Q: Which surface of the target does this nanobody cover?

A: It covers a patch of a putative ACR protein where a short helix, several strands and their loops come together. Most contacts come from CDR3, the nanobody's third binding loop.

Q: Here is the target sequence: MKETIIEIADKKYKVLVAETEEEKTQGLSNVESMEDSEGMLFNYSSNPQGSLVFNTKDMDFPIDIIFINDDDEVVAVEYGEPKSDEVIECIADPDEKLVYVLEVNANSGIQIGDELDFEDDDISDEEVEKMYILGSDGKPQMDLVGGERIISIKETKSLISKAKRANKSKKNSDYKKLGKYIFKILKKQDERKPEYVLGPNKKGE

And this is the starting nanobody: QLQLVESGGGLVQAGGSMRLSCAASRNIDDYAVGWHRQAPGKQRELVAKIIGSKTTHADSVKGRFTISRDNTKNTVYLQMNSLKVEDTAVYYCAATPFNRSEPYWGQGTQVTVSS

How should I read the comparisons?

A: All structures and binding changes are computed by a model, not measured. Each mutant is built on the baseline, the best design so far, and compared with it. Numbering runs sequentially along each chain and follows no antibody scheme.

Q: What does Arg100Tyr do? The binder's Arg100 lies against Glu21 and Thr25 of the target helix, hydrogen bonding to the latter.

A: Predicted affinity increases, and this mutant becomes the baseline. Tyr100 rests against target Glu21 and Lys24, while binder Tyr104 gains a hydrogen bond to Glu21. The ring may suit the hydrocarbon stretches of those charged side chains. The gain comes despite binder Asp30 approaching the similarly charged target Asp58.

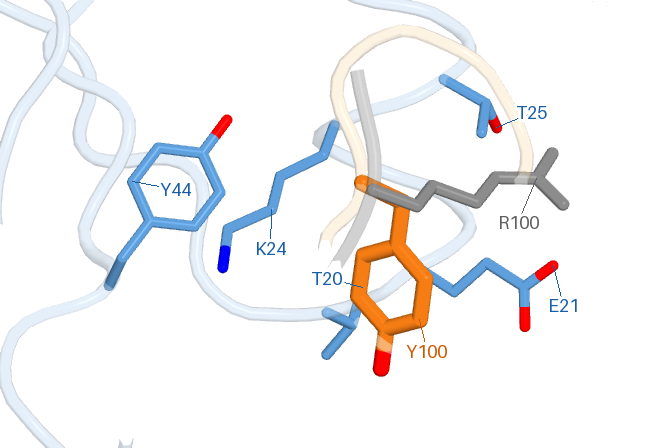
Arg100Tyr near target Glu21, Lys24 and Thr25, with the old side chain gray, the new one orange and target residues blue. Here and below, any dashes link polar atoms that lie close in one sampled model; the description keeps to bonds found in a majority of the models.

Q: How about Asn99Val+Tyr100Asn? Besides that tyrosine, it replaces Asn99, which touches target Lys24, Phe42 and Phe54 and makes backbone-mediated hydrogen bonds with Lys24, Tyr44 and Val53.

A: The modelled interaction gets much weaker. Neither new residue can be placed reliably, so contacts offer no explanation, and neither substitution can be blamed alone.

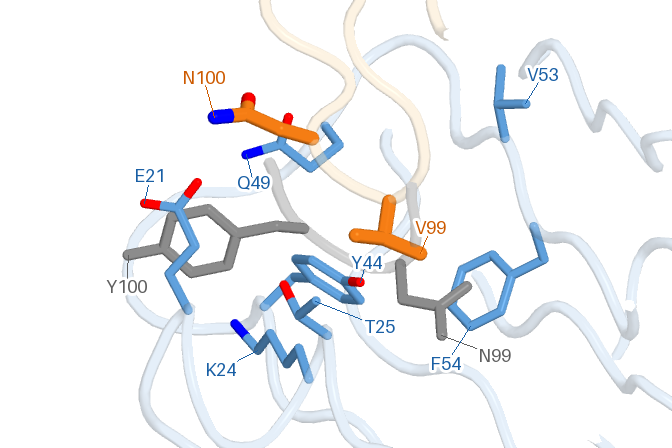
Asn99Val+Tyr100Asn beside target Glu21, Lys24, Tyr44 and Phe54.

Q: And Asn99Trp+Tyr100His, which puts rings at the same two contact points?

A: This is a far poorer predicted binder. Trp99 keeps the backbone bonds to target Tyr44 and Val53 and reaches Asn55, but loses Phe42. His100 trades target Lys24 for a hydrogen bond to Thr25, and binder Tyr104 loses its bond to target Glu21. Tryptophan's bulk, the missing tyrosine or both could be responsible.

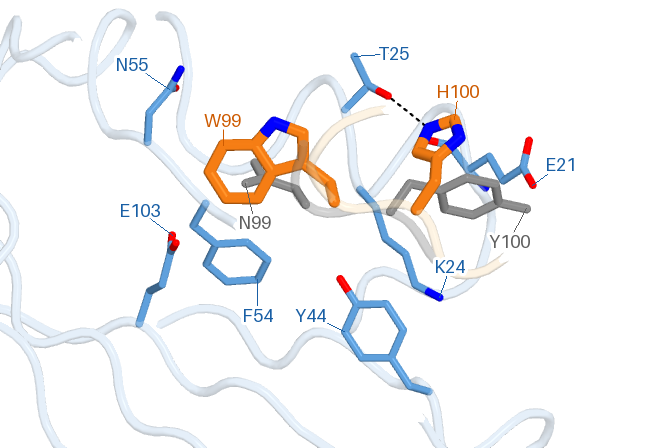
Asn99Trp+Tyr100His among target Glu21, Lys24, Thr25, Phe54 and Asn55.

Q: Binder Glu102 hydrogen bonds to Asn47 in a target loop. What happens with the shorter Glu102Asp?

A: Predicted affinity is about the same, and the baseline keeps Glu102. Aspartate makes the same bond, so either acid seems able to reach in this setting.

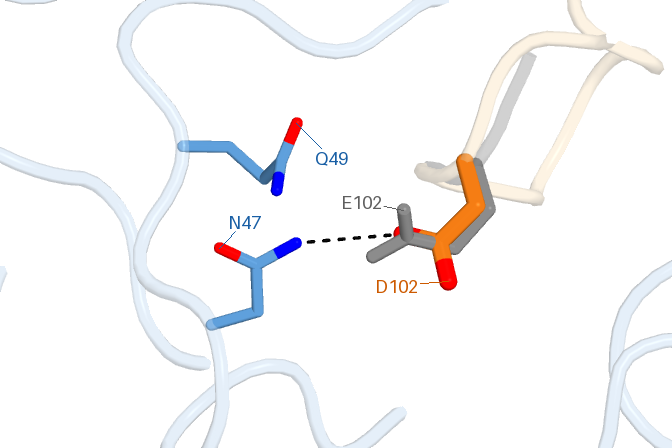
Glu102Asp next to target Asn47 and Gln49.

Q: Thr96, also in CDR3, has no consistent contact with the target. What does Thr96Lys do?

A: It is predicted to impair binding severely. Lys96 does form hydrogen bonds to target Gln49 and the Ser51 backbone, but binder Ser101 comes away from Gln49 and binder Tyr104 loses its bond to target Glu21. The new bonds may come at the expense of the rest of the loop's fit.

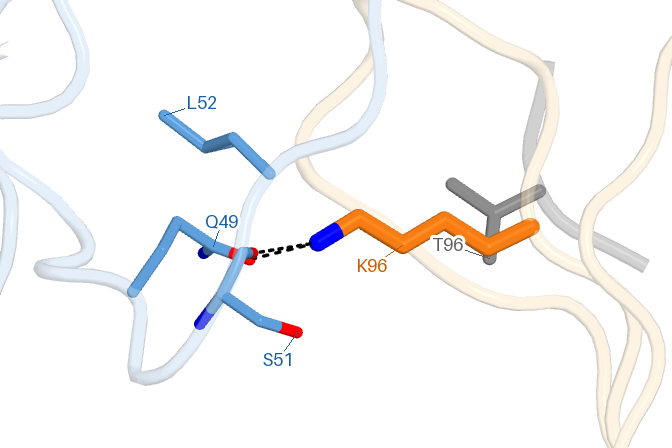
Thr96Lys with target Gln49, Ser51 and Leu52.

Q: What if Tyr100Gln removes the ring lying on target Glu21 and Lys24?

A: Predicted affinity decreases. Gln100 still touches target Glu21 and hydrogen bonds to its backbone and to Thr25, but leaves Lys24. Extra polar bonds apparently do not make up for tyrosine's broad packing surface.

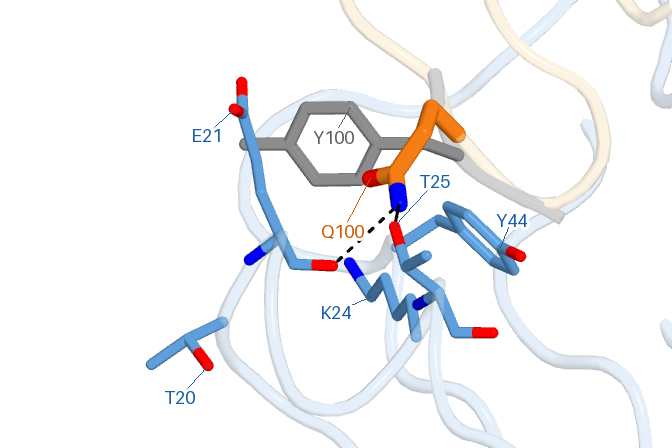
Tyr100Gln against target Glu21, Lys24 and Thr25.

Q: What about Thr96Lys+Asn99Lys, replacing both the unengaged threonine and the asparagine beside target Lys24, Phe42 and Phe54?

A: The modelled interaction gets stronger, and both lysines join Tyr100 in the baseline. Lys96 again bonds to target Gln49 and Ser51. Lys99 lies along target Lys24 and Phe54, retaining the backbone bonds to Tyr44 and Val53. Binder Ser101 gains a backbone bond to target Gln49 but leaves Tyr44, and binder Tyr100 leaves target Lys24.

Since Thr96Lys alone is harmful, Asn99Lys makes the difference here, perhaps because its long side chain seats the loop differently. Whether Lys96 now helps remains unresolved.

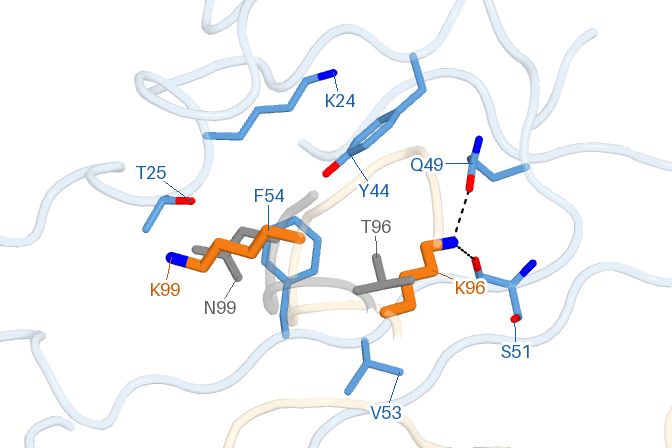
Thr96Lys+Asn99Lys amid target Lys24, Gln49, Ser51 and Phe54.

Q: On this baseline, Glu102 still bonds to target Asn47. How does Glu102Asp fare here?

A: It now gives a poorer predicted binder. The bond to Asn47 persists, so the contacts do not explain the drop. A substitution that is neutral in one background can be costly in another.

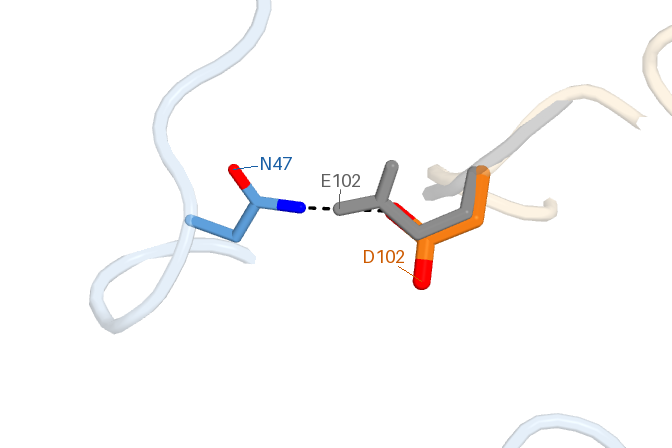
Glu102Asp beside target Asn47.

Q: Lys49 in CDR2 forms a salt bridge with target Glu89, and Tyr100 leans on target Glu21. What comes of Lys49Ala+Tyr100Trp?

A: Predicted affinity decreases sharply. Ala49 makes no lasting contact, and binder Lys96 loses its bond to target Ser51. Trp100 touches target Glu21, bonding to its backbone and to Thr25. Losing the salt bridge plausibly contributes, but the two effects cannot be separated.

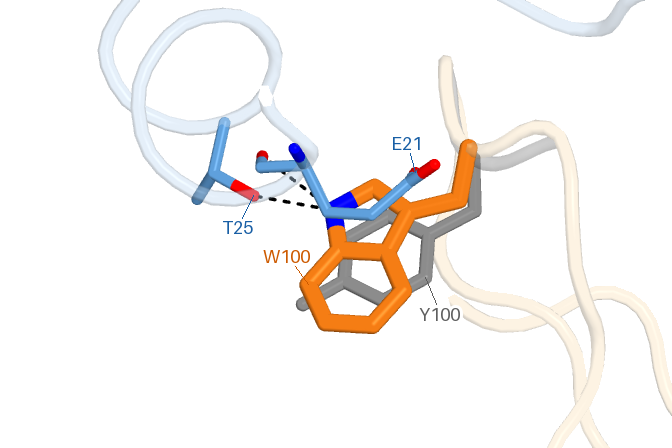
The Tyr100Trp substitution near target Glu21 and Thr25.

Q: How does Lys99Tyr do, given that the lysine runs alongside target Lys24 and Phe54?

A: The modelled interaction gets weaker. Yet Tyr99 keeps those contacts and adds hydrogen bonds to target Asn55, and binder Ser101 gains one to target Glu21. The contacts leave this unexplained, though lysine's charge or flexibility may matter.

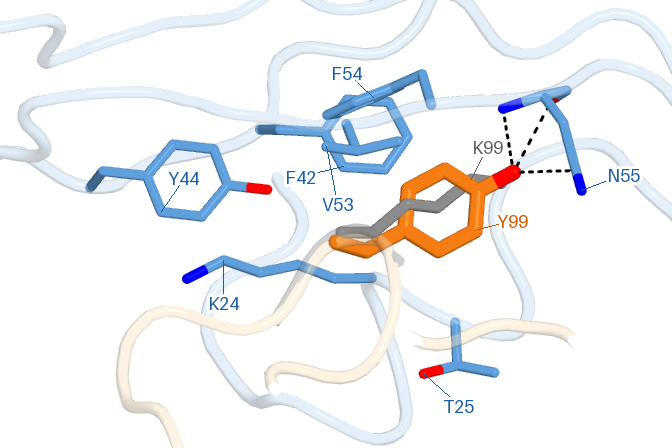
Lys99Tyr with target Lys24, Phe54 and Asn55.

Q: Lys96Ala+Tyr100Glu changes the residues facing target Gln49 and Ser51 on one side and Glu21 on the other. What is the result?

A: The pair is predicted to impair binding. Ala96 no longer engages the target, and binder Ser101 loses its backbone bond to target Gln49. Glu100 bonds to target Thr25 but puts a negative charge beside Glu21. Repulsion, the lost ring and the lost bonds could each play a part.

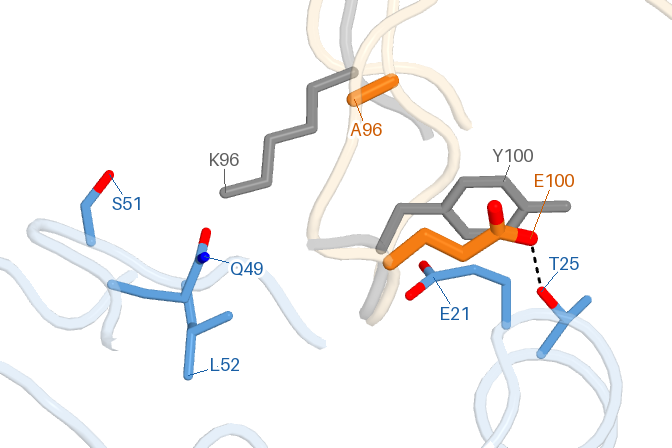
Lys96Ala+Tyr100Glu near target Glu21, Thr25, Gln49 and Ser51.

Q: What about Lys49His alone, at the salt bridge to target Glu89?

A: Predicted affinity decreases. His49 finds no stable partner, although binder Asp30 picks up a hydrogen bond to target Asn55. Histidine is shorter and mostly uncharged, which probably makes it a poor match for the glutamate.

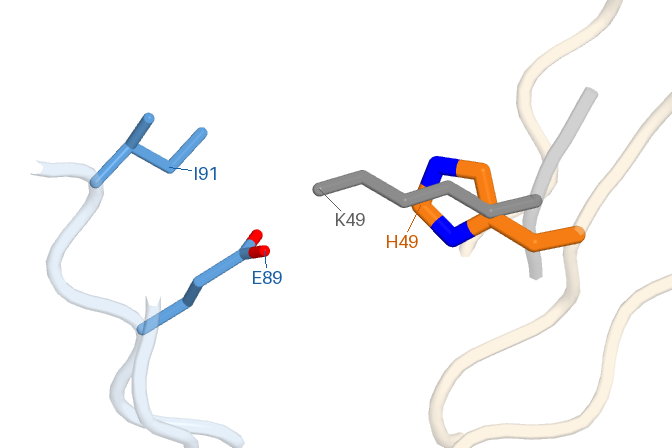
Lys49His opposite target Glu89 and Ile91.

Q: And Lys99Ser, shortening the side chain that meets target Lys24 and Phe54?

A: That mutant is a poorer predicted binder. Ser99 retains both contacts and the backbone bonds and adds a bond to the target's Lys24 backbone, while binder Ser101 gains contacts with target Glu21 and Tyr44. No lost contact accounts for the drop, which suggests that length or positive charge matters at 99.

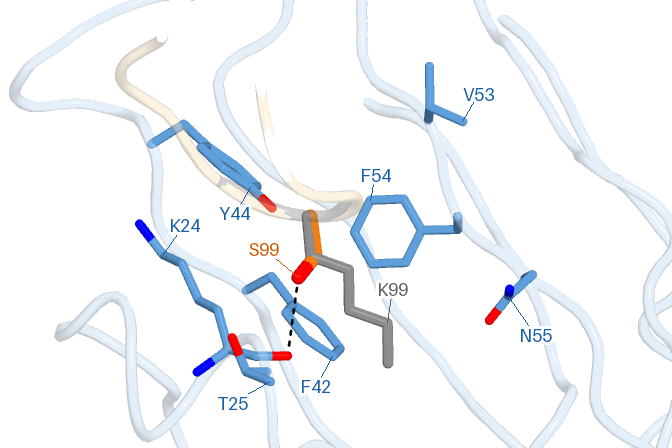
Lys99Ser among target Lys24, Tyr44, Val53 and Phe54.

Q: What does Lys99Arg do in that same spot?

A: Predicted binding is essentially unchanged, so Lys99 stays. Arg99 preserves lysine's contacts, touches target Phe42 and hydrogen bonds to Asn55. This fits a preference for a long, positive side chain, although neither residue shows a salt bridge.

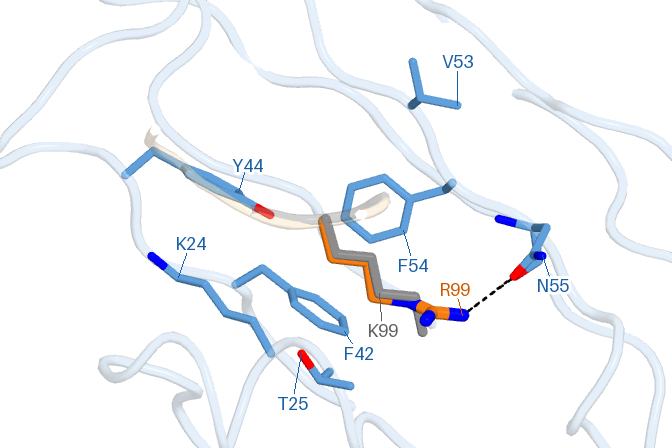
Lys99Arg alongside target Lys24, Phe42, Phe54 and Asn55.

Q: Binder Ser101 hydrogen bonds to target Lys24 and, through its backbone, to Glu21 and Gln49. What follows from Ser101Asn?

A: It is predicted to improve binding, and Asn101 enters the baseline. It keeps the bonds to target Lys24 and Gln49, gives up the one to Glu21, and nestles against Tyr44 and Gln49. Binder Lys99 now reaches target Phe42, and binder Tyr100 reaches target Thr20 and Lys24. The larger amide may fill the space better and settle its neighbours.

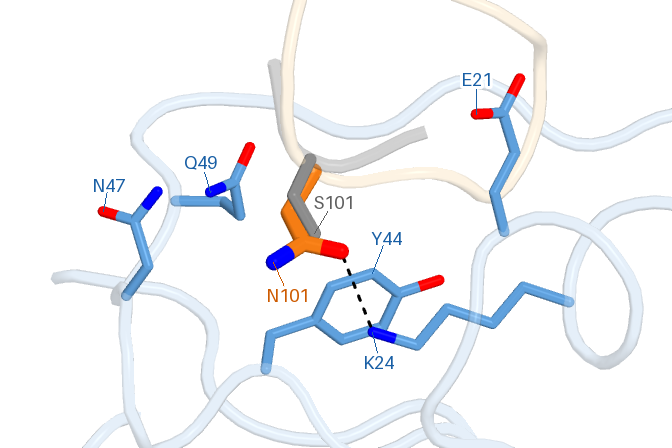
Ser101Asn surrounded by target Glu21, Lys24, Tyr44 and Gln49.

Q: With Tyr100 spread over target Thr20, Glu21 and Lys24, what does Tyr100Arg do?

A: The modelled interaction gets weaker. Arg100 forms a salt bridge with target Glu21, which binder Asn101 also contacts, but it leaves target Thr20 and Lys24, and binder Tyr104 loses its bond to Glu21. Broad packing seems worth more here than one charge pair.

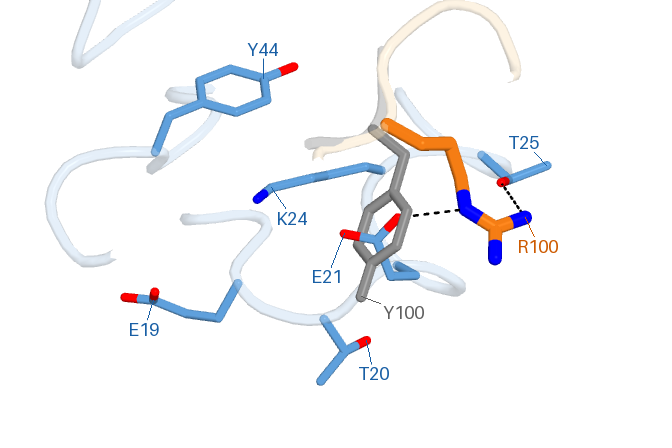
Tyr100Arg facing target Thr20, Glu21 and Lys24.

Q: Which design comes out best overall?

A: Thr96Lys+Asn99Lys+Arg100Tyr+Ser101Asn, a far better predicted binder than the start, with a confidently modelled interface. Its sequence is: QLQLVESGGGLVQAGGSMRLSCAASRNIDDYAVGWHRQAPGKQRELVAKIIGSKTTHADSVKGRFTISRDNTKNTVYLQMNSLKVEDTAVYYCAAKPFKYNEPYWGQGTQVTVSS

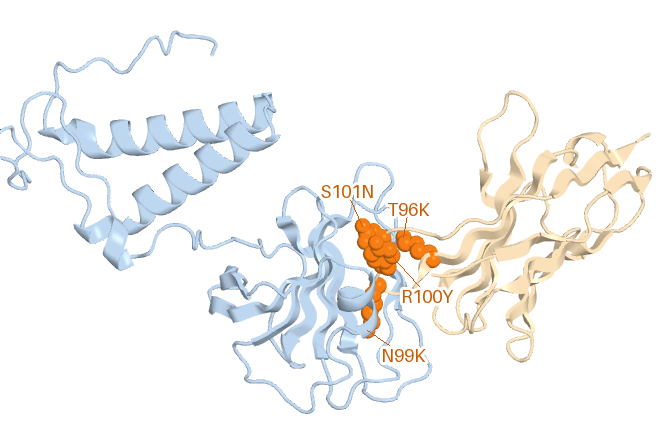
The whole final complex, with the target pale blue, the binder pale orange and side chains that differ from the start as orange spheres.

Q: So what does this target want from a binder?

A: The predictions favor a CDR3 that spans the target's helix and strands. Binder position 99 holds target Tyr44 and Val53 through its backbone and, with Lys96 present, does best as lysine or arginine. Position 100 favors tyrosine against the helix, and 101 favors asparagine over serine beside target Tyr44 and Gln49. Glutamate is the safer acid at 102, and lysine at 49 pairs with target Glu89.

Binder Ile51 and Phe98 cover target Val53 and Val87, binder Asp30 pairs with target Lys57, and binder Tyr104 bonds to target Glu21, though no mutant probes those four binder positions.

The predictions argue against removing the positive charge at 49, trading the tyrosine at 100 for extra polar bonds, putting serine or tyrosine at 99, or introducing Lys96 while 99 is still asparagine. On this surface, an added hydrogen bond is a poor guide to predicted affinity, and each substitution needs judging together with its neighbours in the loop.